Engineering a Nanobody Against an Aurantimonas Toxin

The target is a toxin from Aurantimonas sp. 22II-16-19i, or possibly one domain of it.

Target sequence: MKIAWSDEKDAILKQQYGFGFDRVVVALSAERLLDERAHPNRVRYPHQYQWIVEIDGYAWVVPFVRRADGVFFKTMYPSRKATKHYLESRK

Starting nanobody: QVQLVESGGGLVQAGGSLRLSCAASGSLFSVLLMGWYRQAPGKQRELVAAISDDGGANYADSVKGRFTISRDNAKNTVYLQMNSLKPGDTAVYYCNLLSLEGVRVRRYWGQGTQVTVSS

Here is the predicted structure of the unmutated complex.
């Protein structure tokens, strides 16, 4: 699988937010990828990257690692800073 | 570097069926998603369906239960089976491919195929 994640982490996210990583795939499918960047904490996470996606009008940060033939999502969290930067500035 | 070629569009009576195909060729890296978008005259392009390499599919609400997306990974080809067609499904249908090239994604589009549903 080229897009993958931990089922255990996905369950935690579903309990916390009411949805999980599959909503990131929907966002990618629907042209809701807002940005791509290296993880800002290069010391702790030197091999992680981030996608910024729009879900329900809000920006979500999706840290991931590159695999040989795909990506592995580590987590996802909503970001007020990213929402202001990517979604509110578009007006 | 990536070329997408759609086929299978045409004119069909309401209630009928069509099967679209889209073959990808060229410099194919990690193909994350393939899918179909459509655009009717005067409207914005909208997602119809997308499918990942493991067969996980997502659909627009307007087509759920009527359309089925599938893919043949060996041929890098995606299909859209469209049943119970309605005049509101009339549009140009575009194949779409999302690839991971290094750590950046690239999105590729086909030229489109016309689907016309007469009442």
């Amino acid at each position: 699988m080229k897009i993958a994640w931990s089922d255990e982490k996905d369950a935690i996210l579903k309990q916390q937010y009411g949805f999980g990583f599959d909503r990131v795939v929907v966002a990618l499918s629907a042209e809701r990828l807002l940005d791509e960047r290296a993880h800002p904490n290069r010391v702790r996470y030197p091999h992680q990257y981030q996608w910024i996606v729009e879900i329900d009008g809000y920006a979500w940060v999706v840290p991931f690692v590159r695999r040989a033939d795909g990506v592995f999502f580590k987590t996802m969290y909503p970001s007020r800073k990213a929402t202001k930067h990517y979604l509110e500035s578009r007006k | 570097q990536v070329q997408l070629v759609e086929s299978g569009g045409g004119l069909v009576q309401a209630g009928g069926s069509l099967r679209l195909s889209c073959a990808a060729s060229g410099s194919l890296f990690s193909v994350l998603l393939m899918g179909w978008y459509r655009q009717a005259p005067g409207k914005q392009r909208e997602l119809v369906a997308a499918i990942s390499d493991d067969g996980g599919a997502n659909y627009a609400d307007s087509v759920k239960g009527r359309f089925t997306i599938s893919r043949d990974n060996a041929k890098n080809t995606v299909y859209l089976q469209m049943n119970s067609l309605k005049p509101g499904d009339t549009a140009v249908y575009y194949c779409n491919l999302l690839s991971l090239e290094g750590v950046r994604v690239r999105r590729y589009w086909g030229q489109g195929t016309q689907v016309t549903v007469s009442s």

The site comprises the target's N-terminal residues, a helix spanning Asp22 to Ala30, the following loop with Glu31 and Leu33, and strands bearing Glu36, Tyr49, Trp51 and Arg66. The nanobody approaches it with all three CDR loops and part of its framework.

Numbering is sequential along each chain rather than by an antibody scheme, and residues belong to the binder unless assigned to the target. Each variant is built on, and compared with, the best design so far, called the incumbent. All structures and outcomes are computed predictions, and real binding may differ.

1. Mutating Asp54 to Leu and Asn58 to Asp greatly decreases predicted affinity. In the incumbent's CDR2, Asp54 rests against target Met1, while Asn58 touches target Val26 and hydrogen bonds to target Ser29. Aspartate lacks asparagine's donor group and brings a charge, which may suit this helix poorly, but the variant has no reliable pose to examine.

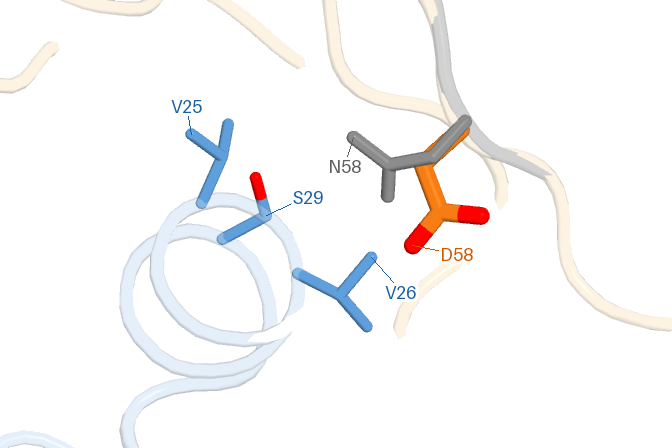
Asn58 to Asp, overlaid on the earlier pose near target Val25, Val26 and Ser29, with the old side chain gray, the new one orange and target residues blue. Here and below, any dashes link polar atoms that lie close in one sampled model; a bond that most other predictions lack is treated as absent in the text.

2. The predicted effect of Leu33 to Ile and Gly56 to Met is favorable. In CDR1, Ile33 keeps leucine's contact with target Leu28 and adds target Ile3. In CDR2, Met56 reaches target Asp22 and Val25, where glycine made no lasting contact. Either mutation could help by covering nonpolar surface, and both are carried forward.

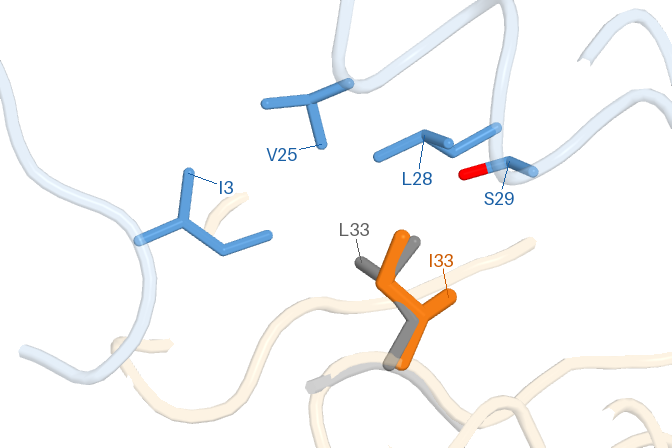
Leu33 to Ile, with target Ile3, Val25, Leu28 and Ser29.

3. For Gly102 to Ala and Arg107 to Lys, both in CDR3, the computed change in binding is a decrease. Ala102 retains the backbone hydrogen bond to target Arg66. Arg107 hydrogen bonds to the backbone of target Leu28 and lies against target Glu31, whereas lysine only grazes Glu31. Positive charge alone may not replace the reach and shape of the guanidinium group.

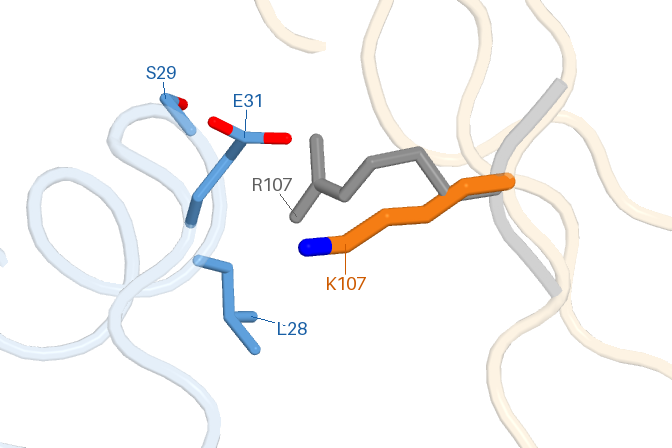
Arg107 to Lys, with target Leu28, Ser29 and Glu31.

4. Compared with the incumbent, the binder carrying Ser30 to Arg and Ala50 to Leu shows a large loss of predicted affinity. Ser30 in CDR1 hydrogen bonds to target Asp69, and Ala50 in CDR2 just brushes target Ser29. Both replacements are bulkier and might crowd the interface, but no dependable pose emerges to show it.

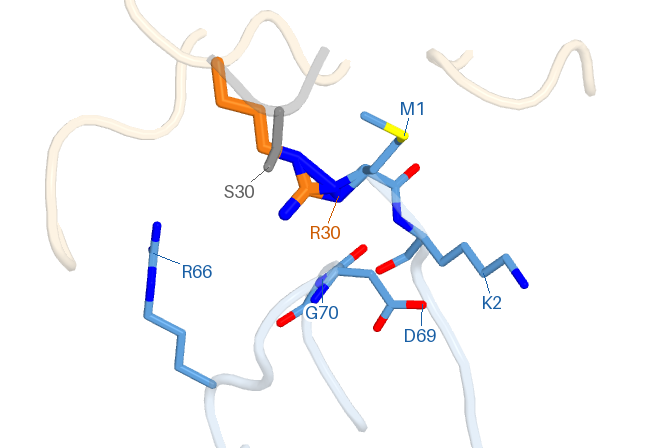
Ser30 to Arg, with target Met1, Lys2, Arg66, Asp69 and Gly70.

5. With Ala50 to Tyr and Gly102 to His, the predicted verdict is unfavorable. His102 keeps the backbone bond to target Arg66. Tyr50 spreads over target Val25, Val26 and Ser29, but Leu47 loses target Ala30 and Asn58 loses target Val26. The ring may be displacing neighbors that already fit the helix.

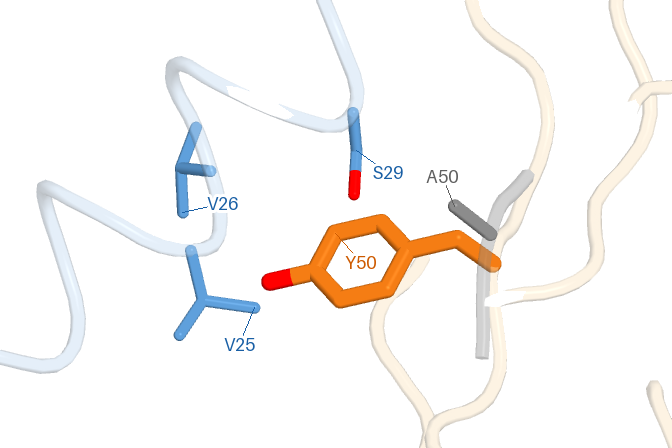
Ala50 to Tyr, with target Val25, Val26 and Ser29.

6. Changing Ser30 to Val and Leu32 to Tyr sharply lowers predicted affinity. Val30 gives up target Asp69 for target Lys2. Tyr32 retains leucine's contacts with target Lys2 and Ile3, adding target Gly70 and a hydrogen bond to the Lys2 backbone, while Leu100 leaves target Arg66. These contacts do not readily explain so large a loss.

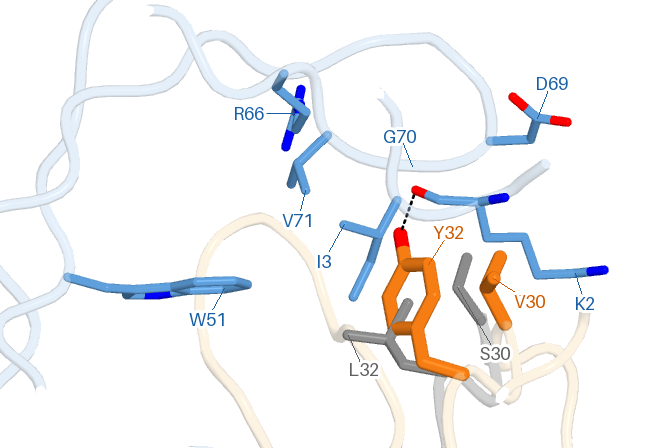
Leu32 to Tyr and Ser30 to Val, with target Lys2, Ile3, Trp51, Arg66 and Asp69.

7. The modelled effect of Leu32 to Ser and Arg106 to Lys is strongly detrimental. Neither residue at CDR3 position 106 holds the target steadily. Ser32 abandons target Lys2 and Ile3 and only skims target Met1, and Asp53 loses its hold on target Lys2. Removal of leucine's hydrophobic packing is the likelier cause.

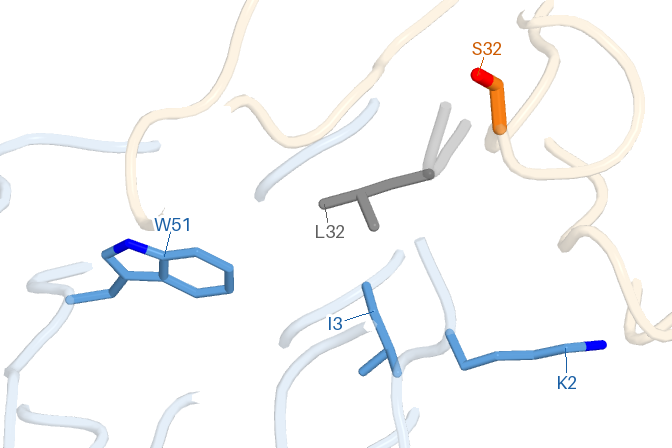
Leu32 to Ser, with target Lys2, Ile3 and Trp51.

8. For Ser30 to Gly and Asp53 to Thr, the predicted change in binding is an increase. Gly30 surrenders the bond to target Asp69. In CDR2, Thr53 touches target Met1 and hydrogen bonds to its backbone, replacing aspartate's similar hold on target Lys2. Val31 now pairs backbone to backbone with target Met1, Leu32 also meets that residue, and Asp54 shifts to target Lys2. The pair seems to seat the target's N-terminus better, and both mutations are retained.

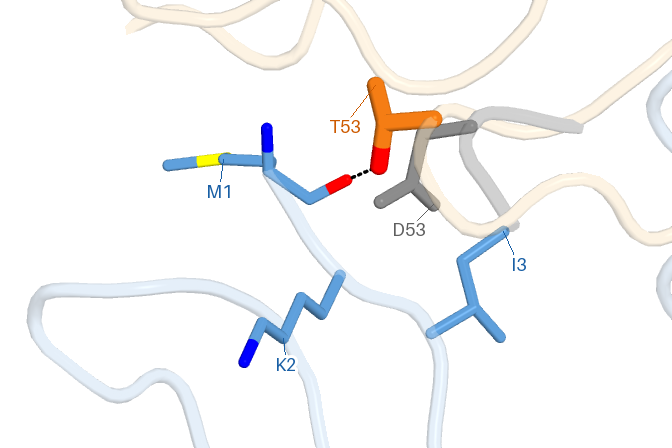
Asp53 to Thr, with target Met1, Lys2 and Ile3.

9. Relative to the incumbent, Leu100 to Arg with Arg107 to Pro brings a large drop in expected affinity. In CDR3, Leu100 sits among target Met1, Trp51 and Arg66, where another positive charge could be repelled. Proline cannot reproduce the side-chain bond from Arg107 to target Leu28. Both explanations are tentative because the variant's pose is uncertain.

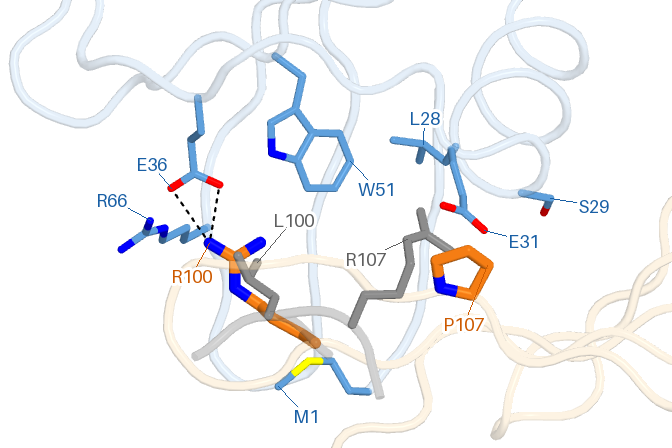
Leu100 to Arg and Arg107 to Pro, with target Met1, Leu28, Glu31, Trp51 and Arg66.

10. For Thr53 to Ser and Gly102 to Leu, the computed verdict is unfavorable. Both positions keep their hydrogen bonds, to target Met1 and Arg66 respectively. Serine, however, no longer packs against Met1, and Val105 loses its packing with target Glu36. Threonine's methyl group may therefore matter, although Leu102 could share responsibility.

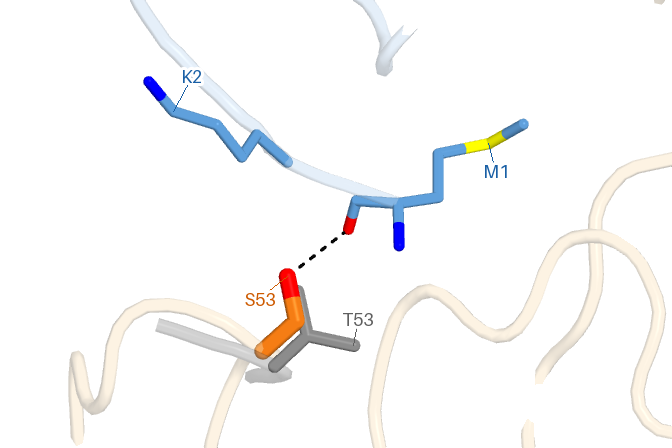
Thr53 to Ser, with target Met1 and Lys2.

11. Mutating Gly30 to Pro and Val103 to Ile decreases predicted affinity. In CDR3, Ile103 extends valine's contact with target Tyr49 to target Glu36, Arg37 and Phe64, and forms a backbone bond to target Trp51. Pro30 presses more closely on target Met1, but the Val31 backbone pairing disappears, as does Asp54 packing on target Lys2. Proline's rigidity may disturb CDR1 enough to outweigh any gain.

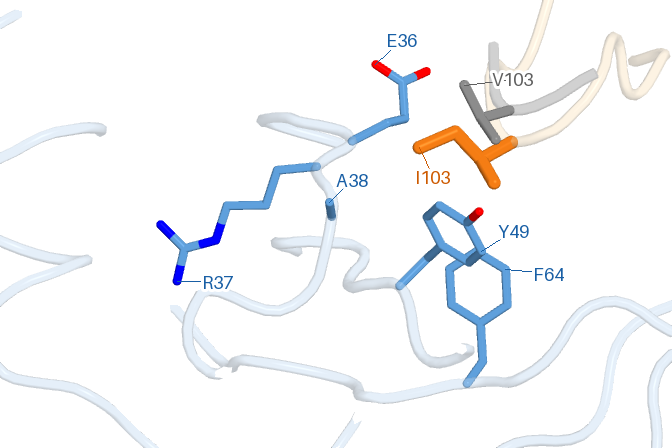
Val103 to Ile, with target Glu36, Arg37, Tyr49 and Phe64.

12. The expected effect of Phe29 to Pro and Met56 to Arg is detrimental. In CDR1, Pro29 loses phenylalanine's faint touch on target Met1. Arg56 lies against target Trp5, as methionine does in this incumbent, while Asp54 loses target Lys2 and Leu100 loses target Trp51. A constrained loop or a charge beside nonpolar surface could be responsible.

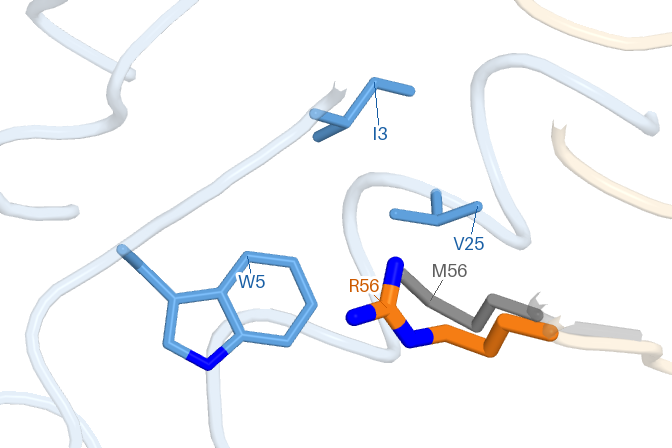
Met56 to Arg, with target Ile3, Trp5 and Val25.

13. For Ser52 to Thr and Val105 to Leu, the modelled change in binding is an increase. In CDR2, Thr52 lightly touches target Ile3 and Val25, where serine had no steady contact. Leu105 keeps valine's packing on target Leu33 and Trp51 and its backbone bond to target Glu36, though it no longer packs against Glu36. The slightly larger side chains may fit more snugly, but the contacts offer little direct explanation. Both mutations join the incumbent.

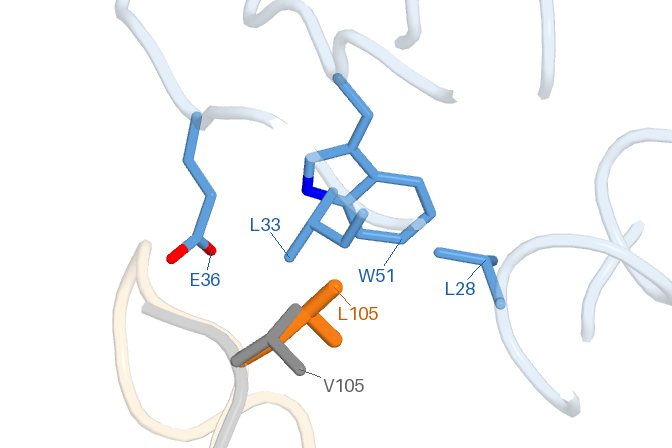
Val105 to Leu, with target Leu28, Leu33, Glu36 and Trp51.

14. Against the incumbent, the binder carrying Gly30 to Ala and Leu100 to Ile shows essentially no change in predicted affinity. Ala30 grazes target Lys2, Arg66 and Asp69, and position 100 moves from target Met1 to target Trp51 and Arg66. Val31 and Thr53 lose their bonds to target Met1, while Phe29, Leu32 and Thr53 engage target Lys2. The exchanges appear to balance, and the incumbent stays.

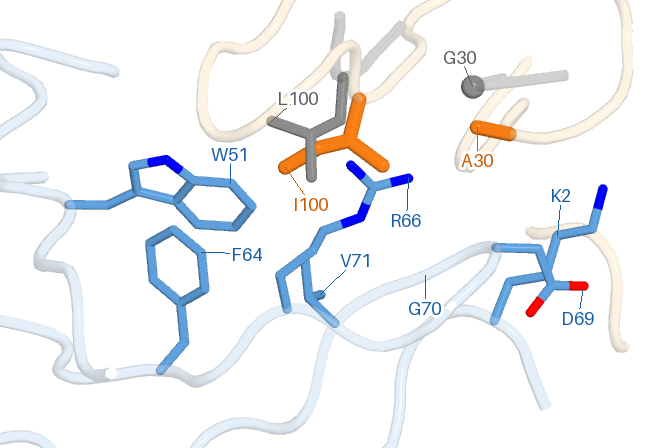
Leu100 to Ile and Gly30 to Ala, with target Lys2, Trp51, Arg66 and Asp69.

15. With Thr52 to Leu and Thr53 to Tyr, the predicted verdict is unfavorable. Leu52 packs more fully against target Ile3 and Val25, but Tyr53 loses the bond to target Met1 and scarcely reaches it. Asp54 also leaves target Lys2, and Asn58 loses its bond to target Ser29. The added bulk may push CDR2 out of position.

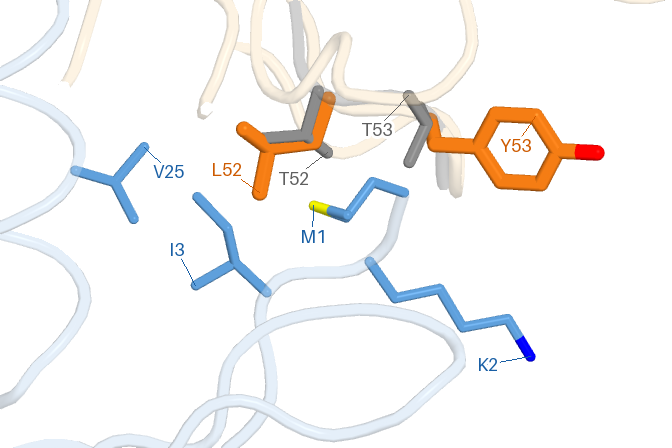
Thr52 to Leu and Thr53 to Tyr, with target Met1, Lys2, Ile3 and Val25.

16. Changing Leu32 to Thr and Asn58 to Leu lowers computed affinity. Thr32 gains a hydrogen bond to the backbone of target Met1 but loses target Ile3. Leu58 covers target Val25 and Val26 but cannot hydrogen bond to target Ser29. The new interactions, including wider packing by Leu100, apparently fail to repay the losses.

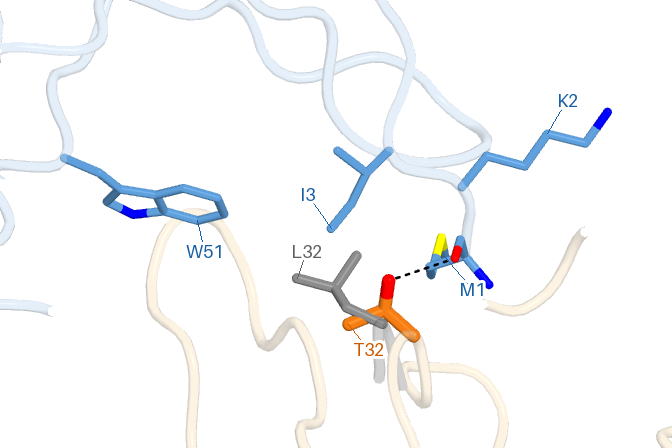
Leu32 to Thr, with target Met1, Lys2, Ile3 and Trp51.

17. The predicted effect of Phe29 to Tyr and Gly102 to Asp is roughly neutral. Tyr29 makes fuller contact with target Met1 than phenylalanine does. Asp102 preserves the backbone bond to target Arg66 but forms no salt bridge with it. The interface changes little, and neither mutation is kept.

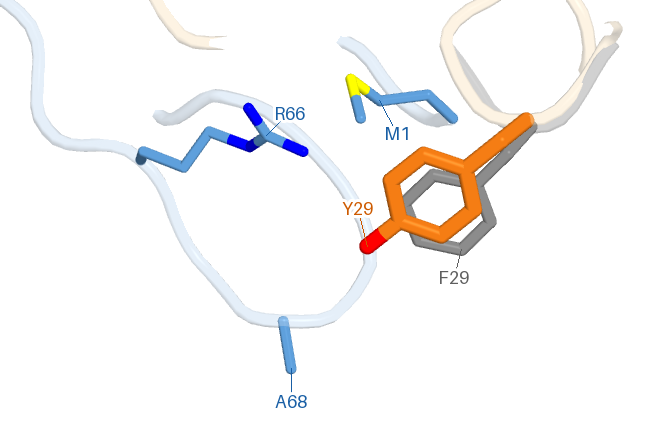
Phe29 to Tyr, with target Met1, Arg66 and Ala68.

18. For Leu98 to Ile and Leu100 to Tyr, both in CDR3, the expected change in binding is negligible. Tyr100 reaches beyond target Met1 to target Trp51, Phe64, Arg66 and Val71. Meanwhile, Ile98 loosens leucine's contact with target Leu28, and the bonds from Asn58 to target Ser29 and Gly102 to target Arg66 vanish. Gains and losses seem to cancel, so the incumbent stands.

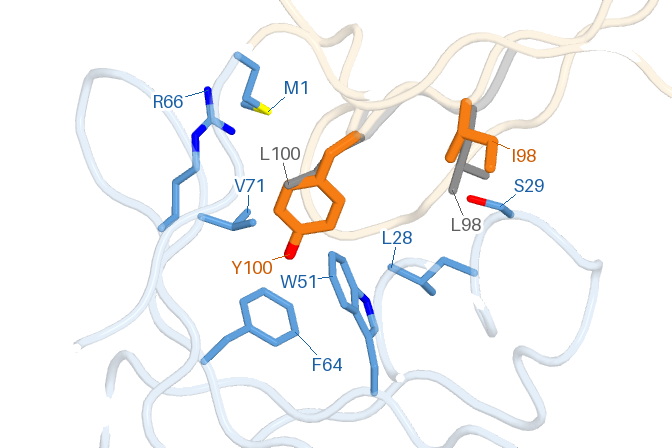
Leu100 to Tyr and Leu98 to Ile, with target Met1, Leu28, Trp51, Phe64, Arg66 and Val71.

The best design is variant 13, which combines Ser30 to Gly, Leu33 to Ile, Ser52 to Thr, Asp53 to Thr, Gly56 to Met and Val105 to Leu. Its interface is modelled with confidence, and it is predicted to bind far better than the starting nanobody.

Final sequence: QVQLVESGGGLVQAGGSLRLSCAASGSLFGVLIMGWYRQAPGKQRELVAAITTDGMANYADSVKGRFTISRDNAKNTVYLQMNSLKPGDTAVYYCNLLSLEGVRLRRYWGQGTQVTVSS

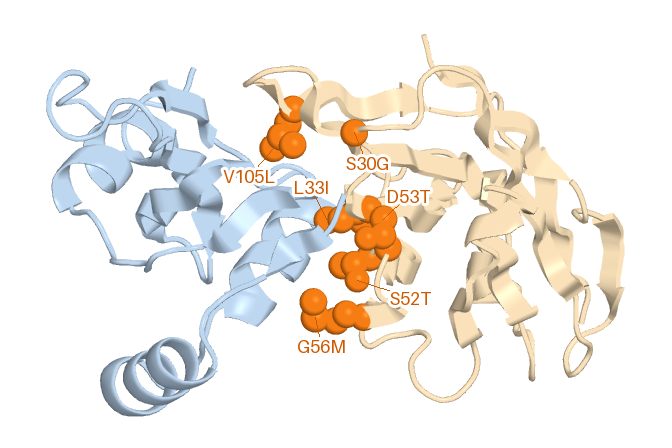
The final complex, with the target pale blue, the binder pale orange and side chains that differ from the start as orange spheres.

Because the mutations come in pairs, individual preferences remain inferences. At the target's N-terminus, the predictions favor hydrophobic Leu32 and Ile33 against target Ile3, with Thr53 and the Val31 backbone hydrogen bonding to target Met1. They favor a very small residue at position 30, glycine or perhaps alanine, and a modest one such as threonine at 52.

Along the target's helix and following loop, they favor nonpolar Met56 on target Val25, Leu98 on target Leu28, and neutral, polar Asn58 at target Ser29. Arg107 holds the backbone of target Leu28, while framework Tyr37, Arg45 and Trp109 surround target Glu31, with Arg45 forming a salt bridge. On the strands, they favor Leu105 against target Trp51 and nearby Leu33, Val103 against target Tyr49, and a backbone bond from position 102 to target Arg66. Position 100 appears to accept several uncharged, hydrophobic side chains.

The predictions argue against bulk at 30, 50 and 53, proline at 29 or 30, arginine at 56 or 100, and replacement of Leu32, Asn58 or Arg107. They favor modest additions of nonpolar surface, since a side chain that gains contacts while dislodging its neighbors tends to bring no predicted benefit.